# Designing an antibody against a bacterial aminopeptidase

The site on this aminopeptidase from Pseudomonadota poses a problem of mixed chemistry. Its largely helical surface sets acidic, basic and amide side chains among leucines and aromatic rings. An antibody Fv has to cover the oily parts while leaving the charged and polar groups either a partner or access to water.

Target sequence: MIDPAEFPELQALLWNRDVARLIPANEAFALYERNWRFVDQTRLTTREKLLIQNLAREFGQVSF

Starting design: VH: EVQLVESGGGVVQPGGSLRLSCAVSGFTFDPNEFHWVRQAPGKGLDWVSLINLNGLYIYYADSVKGRFTISRDSSKNSLYLQMNSLRTEDTALYYCAKHNGSITPGSDDEYMIWGQGTMVTVSS VL: DIQMTQSPSSLSASVGDRVTITCRASQSIRFFLNWYQQKPGKAPKLLIYVANTLQSGVPSRFSGSGSGTDFTLTISSLQPEDFATYYCQQTYYIPLTFGPGTKVDIK

In silico complex, binder last:
């Protein structure tokens, strides 16, 4: 489970801004992948970058 | 201060087996991802395998799939690489490396730590 | 697999010089790139992760930049202890591919 309040770009991808609700890690990954064009890469913190790396490790390894 | 110490290297003939160990000392509070990385004499770095302890997933380089098995014994705070059907091209210094899955920016915590390596020589 | 290249393969420079090493990925790896320093007979040492974050304890003369396919490691003022080989590694796609290395010699 991921707390969107800790991750500004993930929080921004959640239109309703319900930061009190934890979300499953696979849903967080899907939000980043589906909406990558809306992620402001210049505003990503190191912590959020590492979250995305971890999510890609677990859920994203179908690419060559 | 976390430390990694590899052991179990040696000289074997092609087709032989070795089991490498990586002893982890010190305290760690973060999710951990462990890697084996090898370096043939005079050559560059070559990623071998990883195990992620939070997601319980394991990956291998294509060159070692089916021959090498990464595992962990949490009671001994140790990581292992079982190497079977060894080939001369597996000759290398084998490092274990650990990184934290999460880190507080600006802290003194190290993101990644390497061991000193253990040498594996496969020759007839 | 993602192919990683580095340029130059080797260089010589004087103490105090600004040194730039480049790393290129065969397809976008976003910002998931590490830089390592390795001295002869020693284990690699992480310098920079996720393109531009310095590892704790790494001197501020080291910096990383880039995203997508093109990345740069810069040493702003080369010191005698910076004589080493430098590797990049992409960390987004399995297998986690290293670049071939750049050897830096001090004149």

Every structure and binding effect here is a computed estimate, presumably reasonable but never measured. HC and LC denote the antibody's heavy and light chains, and numbering is sequential along each chain. Each round mutates the template, the best design so far.

## Around target Arg57 and Gln53

Problem 1. Claim: mutating LC leucine 96 to glycine leaves predicted binding about equal to the template's. True or false?

Solution. False; the variant is predicted to bind far worse and is dropped. LC Leu96, in CDR-L3, rests against target Arg57, and with glycine no reliable complex emerges. Lost packing and a more flexible loop are both plausible causes.

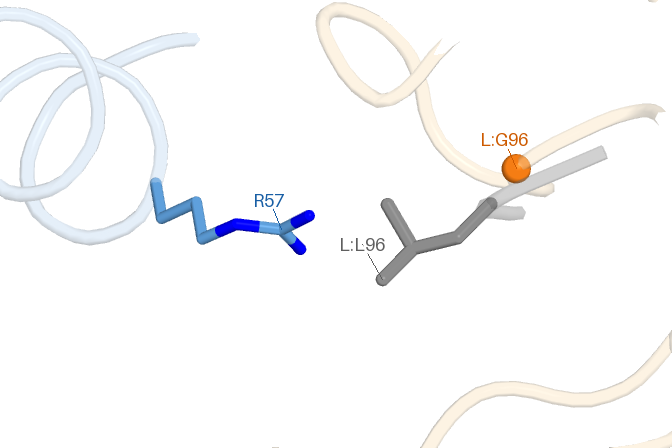
LC leucine 96 to glycine beside target Arg57, with the old side chain gray, the new residue orange and the target blue. The close-ups each come from a single predicted structure, whose polar contacts are dashed; the text counts only contacts that most of the models share.

Problem 2. Is HC glutamate 33 to isoleucine predicted to strengthen or weaken binding?

Solution. It is predicted to weaken it, so the template stays. HC Glu33, in CDR-H1, packs against target Arg57 and forms a salt bridge with it, whereas isoleucine only grazes it. HC Tyr57 also loses that arginine, although HC Pro105 gains contact with target Leu50. The missing charge pair probably outweighs the gain.

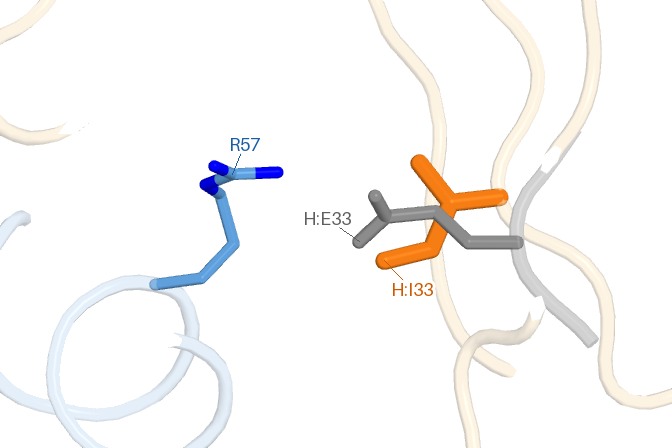
HC glutamate 33 to isoleucine beside target Arg57.

Problem 3. Does binding get better or worse with HC tyrosine 111 to aspartate plus LC threonine 91 to isoleucine?

Solution. Far worse, by prediction, and neither is kept. In the template, HC Tyr111 of CDR-H3 covers target Leu50 and hydrogen-bonds to target Gln53. LC Thr91 also bonds to that glutamine and has a backbone hydrogen bond with target Arg57. The variant finds no convincing placement, perhaps because the hydroxyls are gone, but the mutations cannot be judged separately.

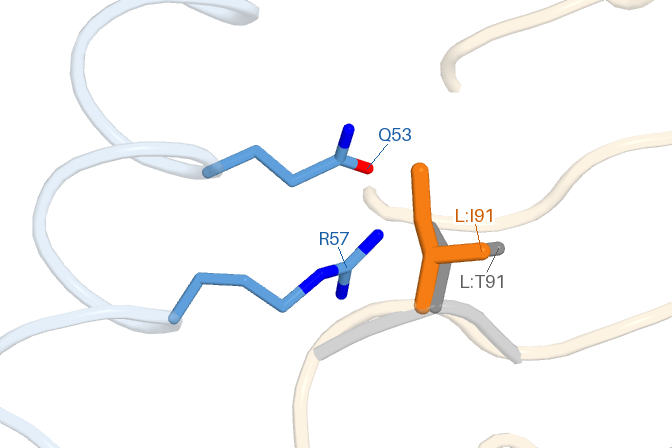
LC threonine 91 to isoleucine, overlaid on the template's pose, with target Gln53 and Arg57.

Problem 4. Is binding enhanced by HC leucine 50 to alanine?

Solution. No, predicted binding is greatly diminished, and leucine stays. This CDR-H2 residue only brushes target Arg57, yet the alanine variant has no dependable bound structure. So faint a contact does not explain the loss; the leucine may support neighbouring antibody residues.

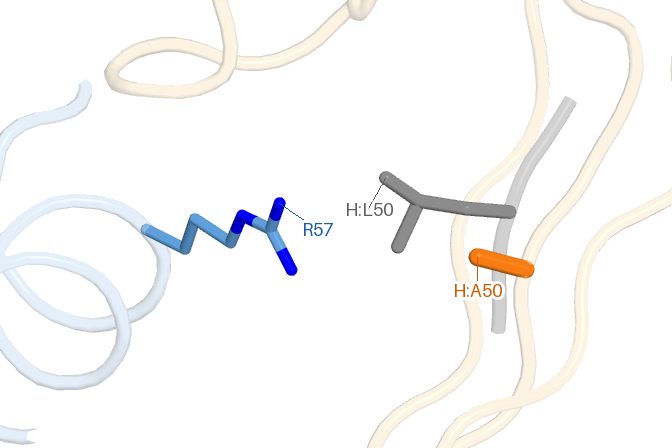
HC leucine 50 to alanine near target Arg57.

Problem 5. Evaluate the effect of HC glycine 101 to phenylalanine on affinity.

Solution. There is no discernible effect on computed affinity, and the template keeps glycine. HC Gly101, in CDR-H3, makes a backbone hydrogen bond to target Asn54. Phenylalanine instead lies against target Gln53 and Asn54, so new packing seems roughly to repay the lost bond.

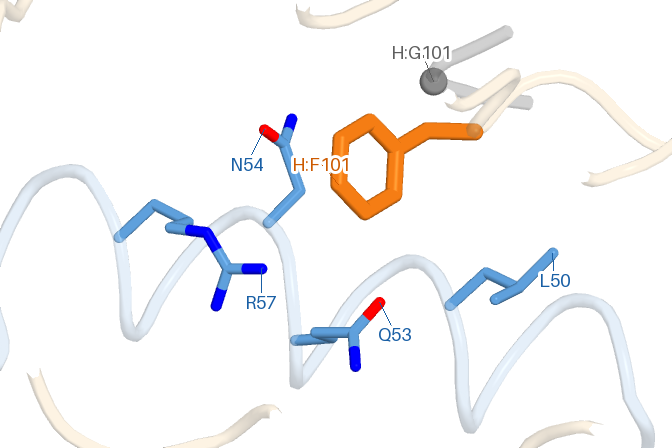
HC glycine 101 to phenylalanine among target Leu50, Gln53, Asn54 and Arg57.

## The light-chain face

Problem 6. Claim: the LC phenylalanine 31 to glutamate variant and the template bind about equally. True or false?

Solution. False; modelled binding is far worse, and the mutation is discarded. LC Phe31, in CDR-L1, nestles against target Trp36, Leu44 and Lys49. With glutamate, the antibody cannot be placed with confidence. A carboxylate could in principle pair with the lysine, but shedding water beside the nonpolar residues probably costs too much.

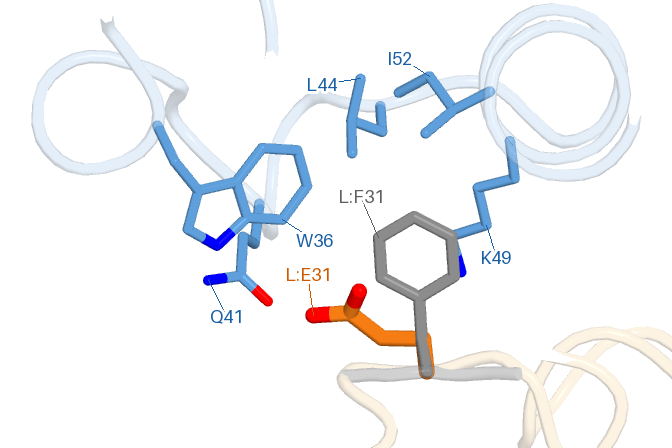
LC phenylalanine 31 to glutamate, overlaid on the template's pose, with target Trp36, Leu44 and Lys49.

Problem 7. Is LC phenylalanine 31 to glutamate, combined with LC valine 50 to tryptophan, predicted to strengthen or weaken binding?

Solution. The pair is predicted to weaken it greatly and is dropped. LC Val50, in CDR-L2, shares target Lys49 with LC Phe31 in the template, while the variant yields no trustworthy complex. Since glutamate is damaging alone, this shows only that tryptophan does not rescue it.

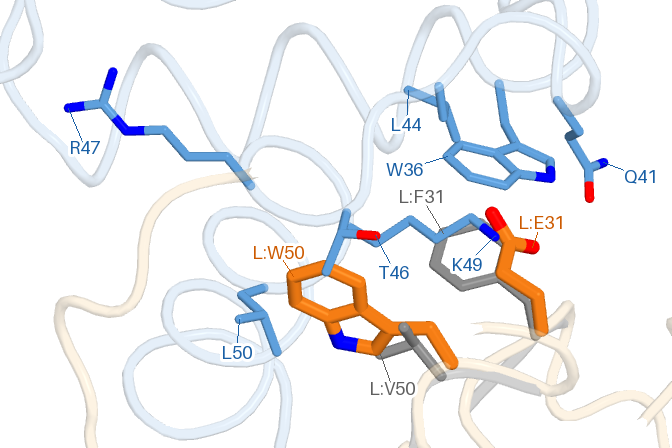
LC phenylalanine 31 to glutamate and valine 50 to tryptophan, overlaid on the template's pose, near target Trp36, Leu44 and Lys49.

Problem 8. Does binding get better or worse with LC phenylalanine 31 to serine plus LC threonine 91 to tyrosine?

Solution. It is expected to get far worse, so the template stands. No clear binding mode remains. Serine may be too small and polar to cover target Trp36 and Leu44, and tyrosine may crowd the spot where threonine bonds to target Gln53 and Arg57. Either could be responsible.

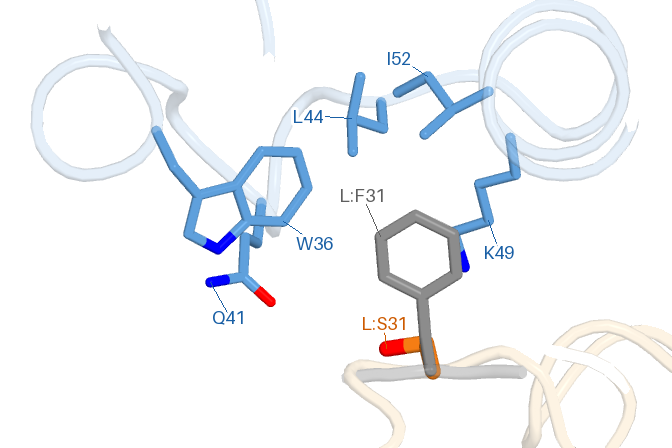
LC phenylalanine 31 to serine, overlaid on the template's pose, with target Trp36, Leu44 and Lys49.

Problem 9. Is binding enhanced by LC tyrosine 49 to threonine?

Solution. No, computed binding is sharply diminished, and threonine is not adopted. LC Tyr49 is a framework residue lying against target Thr46 and Leu50. The variant's placement is uncertain, leaving it unclear whether the trouble is uncompensated loss of packing or a polar group close to the backbone.

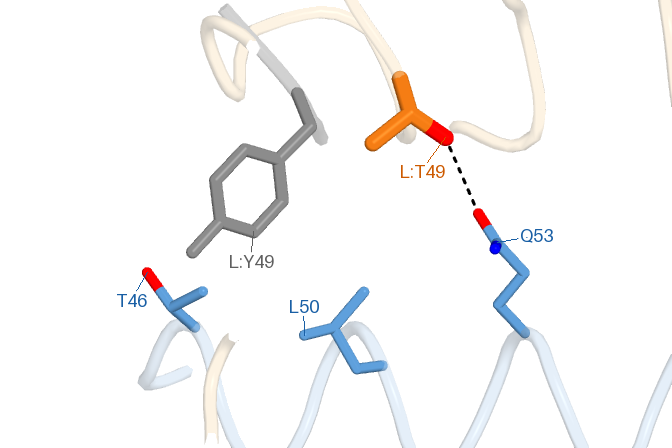
LC tyrosine 49 to threonine with target Thr46, Leu50 and Gln53.

Problem 10. Evaluate the effect of LC tyrosine 92 to lysine on affinity.

Solution. Predicted affinity decreases, and tyrosine stays. LC Tyr92, in CDR-L3, hydrogen-bonds to target Glu33, touches target Ala56 and makes a backbone hydrogen bond with target Gln61. Lysine keeps only a glancing contact with that glutamine, and the salt bridge from LC Arg30 to target Glu33 also disappears. A positive charge apparently cannot replace the ring and its well-placed hydroxyl.

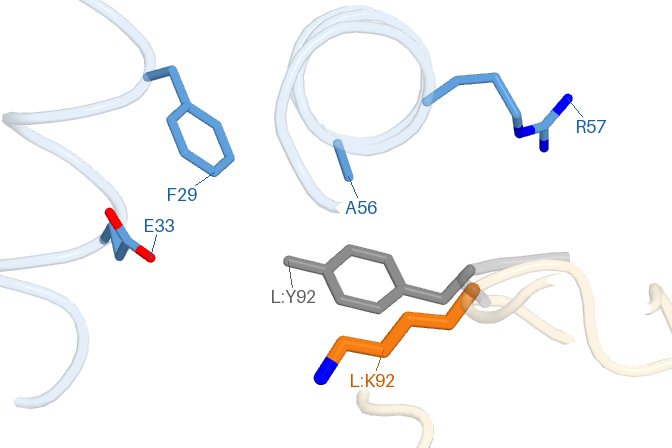
LC tyrosine 92 to lysine among target Phe29, Glu33, Ala56 and Arg57.

Problem 11. Claim: LC phenylalanine 32 to arginine leaves binding about the same. True or false?

Solution. False; predicted binding is far worse, and the template is unchanged. LC Phe32, in CDR-L1, sits on target Ile52 and Gln53, whereas the arginine variant settles into no credible arrangement. Burying a charge against isoleucine is a likely penalty.

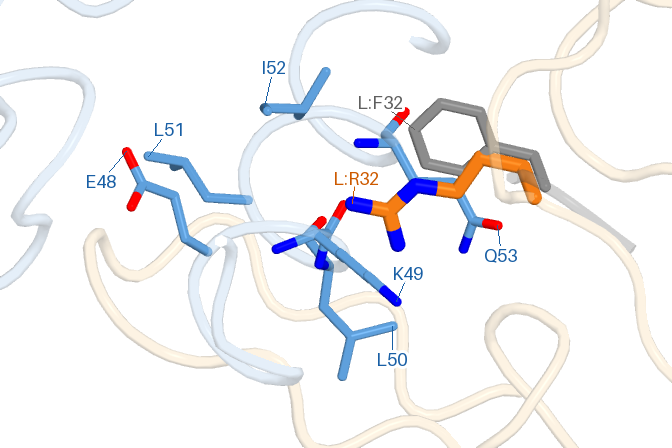
LC phenylalanine 32 to arginine, overlaid on the template's pose, near target Lys49, Ile52 and Gln53.

## CDR-H2 and target Glu58

Problem 12. Is HC tyrosine 57 to aspartate predicted to strengthen or weaken binding?

Solution. It is predicted to weaken it greatly and is set aside. HC Tyr57 leans on target Arg57 and Glu58, and with aspartate the complex is poorly defined. The short acid may be repelled by the glutamate more than it is drawn to the arginine.

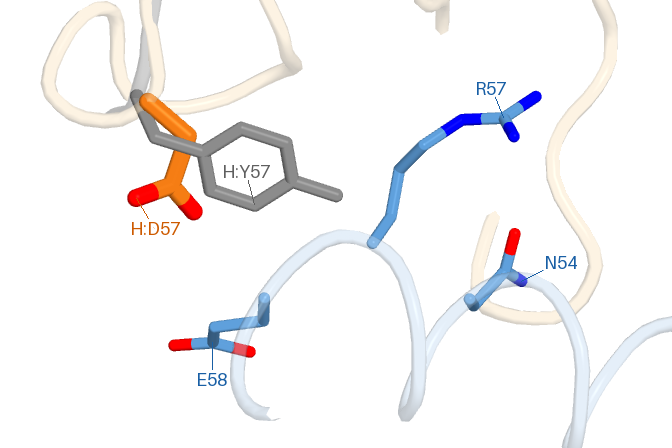
HC tyrosine 57 to aspartate, overlaid on the template's pose, with target Asn54, Arg57 and Glu58.

Problem 13. Does binding get better or worse with HC tyrosine 57 to lysine?

Solution. Better, by prediction, and this variant becomes the template. Lysine gives up the tyrosine's contact with target Arg57 but still packs against target Glu58. Meanwhile HC Leu50 closes onto target Arg57, and HC Leu53 meets target Asn54. A preference for positive charge near the glutamate would fit both the lysine and aspartate results, although no salt bridge is modelled there.

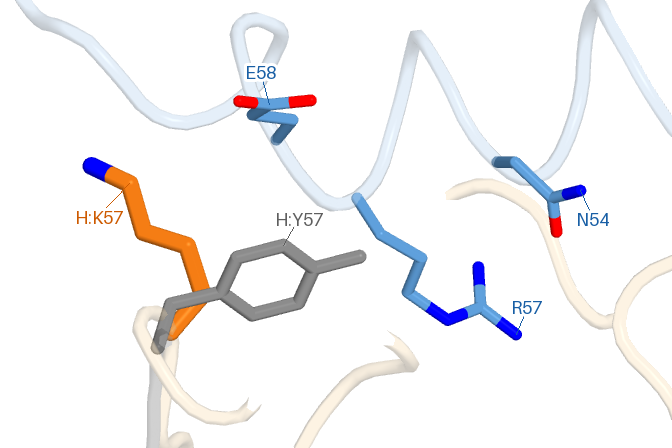
HC tyrosine 57 to lysine with target Asn54, Arg57 and Glu58.

## The patch around target Trp36

Problem 14. Is binding enhanced by HC glycine 101 to aspartate together with LC phenylalanine 31 to glutamate?

Solution. No, modelled binding is greatly diminished, and neither is carried forward. In the template, the glycine bonds to target Asn54 and the phenylalanine covers target Trp36, Leu44 and Lys49. The variant has no reliable fit. Round 6 suggests that glutamate is enough to cause this, so the aspartate's effect remains unknown.

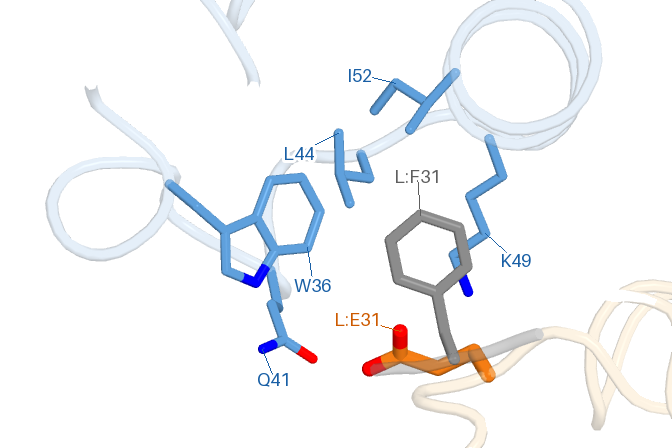
LC phenylalanine 31 to glutamate among target Trp36, Gln41, Leu44 and Lys49.

Problem 15. Evaluate the effect on affinity of LC phenylalanine 31 to tyrosine plus LC glutamine 55 to glutamate.

Solution. Computed affinity falls steeply, and the template stays. LC Gln55, in CDR-L2, has no lasting target contact, and the variant gives no secure structure to inspect. Tyrosine's hydroxyl may sit badly where phenylalanine meets target Trp36 and Leu44, or the new charge may act indirectly. The contacts do not decide between them.

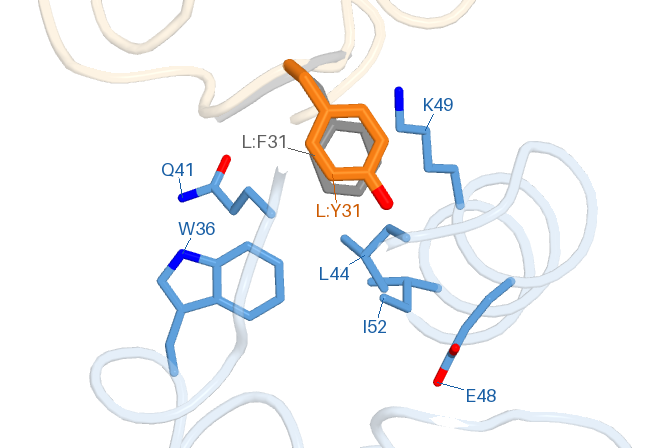
LC phenylalanine 31 to tyrosine, overlaid on the template's pose, near target Trp36, Leu44 and Lys49.

Problem 16. Claim: a variant with LC phenylalanine 31 to leucine and LC tyrosine 49 to valine binds about as well as the template. True or false?

Solution. False; it is predicted to bind better and becomes the template. LC Leu31 keeps target Trp36 and Lys49 and trades target Leu44 for Gln41. LC Val49 loses the tyrosine's hold on target Thr46 and Leu50 and makes no persistent contact.

CDR-H3 gains contacts nearby: HC Ile103 forms a backbone hydrogen bond with target Arg47, HC Pro105 packs against that arginine, and HC Tyr111 reaches target Thr46. In exchange, HC Tyr111 loses its bond to target Gln53, and HC Tyr59 and LC Ile94 stop packing against target Gln61. This rearrangement may offset the missing tyrosine in a way the threonine variant of round 9 does not, but neither mutation can be credited alone.

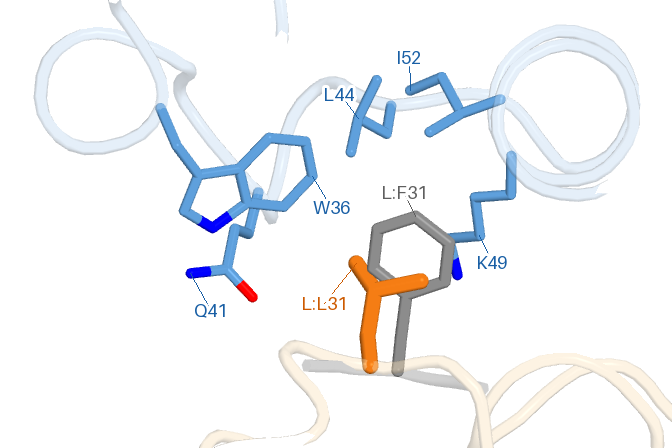
LC phenylalanine 31 to leucine among target Trp36, Gln41, Leu44 and Lys49.

## The whole interface

The best design carries HC tyrosine 57 to lysine, LC phenylalanine 31 to leucine and LC tyrosine 49 to valine. It is predicted to bind far better than the starting design, with moderate confidence in the modelled interface.

Final design: VH: EVQLVESGGGVVQPGGSLRLSCAVSGFTFDPNEFHWVRQAPGKGLDWVSLINLNGLKIYYADSVKGRFTISRDSSKNSLYLQMNSLRTEDTALYYCAKHNGSITPGSDDEYMIWGQGTMVTVSS VL: DIQMTQSPSSLSASVGDRVTITCRASQSIRLFLNWYQQKPGKAPKLLIVVANTLQSGVPSRFSGSGSGTDFTLTISSLQPEDFATYYCQQTYYIPLTFGPGTKVDIK

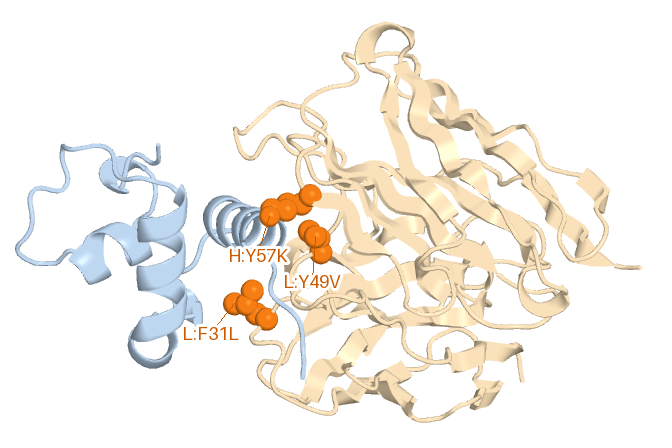
The final complex, with the target pale blue, the antibody pale orange and the side chains that differ from the start as orange spheres.

The predictions favor surrounding target Arg57 with an acid at HC 33 and leucines at HC 50 and LC 96, while a lysine at HC 57 faces target Glu58. On the light-chain face, they favor nonpolar side chains at LC 31 and LC 32, against target Trp36 and Ile52 respectively, and a tyrosine at LC 92 to bond with target Glu33. HC Tyr111 and LC Thr91 appear worth keeping, though neither is mutated alone. HC 101 tolerates a large ring, and valine at LC 49 is supported only alongside LC Leu31.

They disfavor acids at LC 31 and HC 57, arginine at LC 32, lysine at LC 92, threonine as a lone change at LC 49, and trimming the leucines beside target Arg57.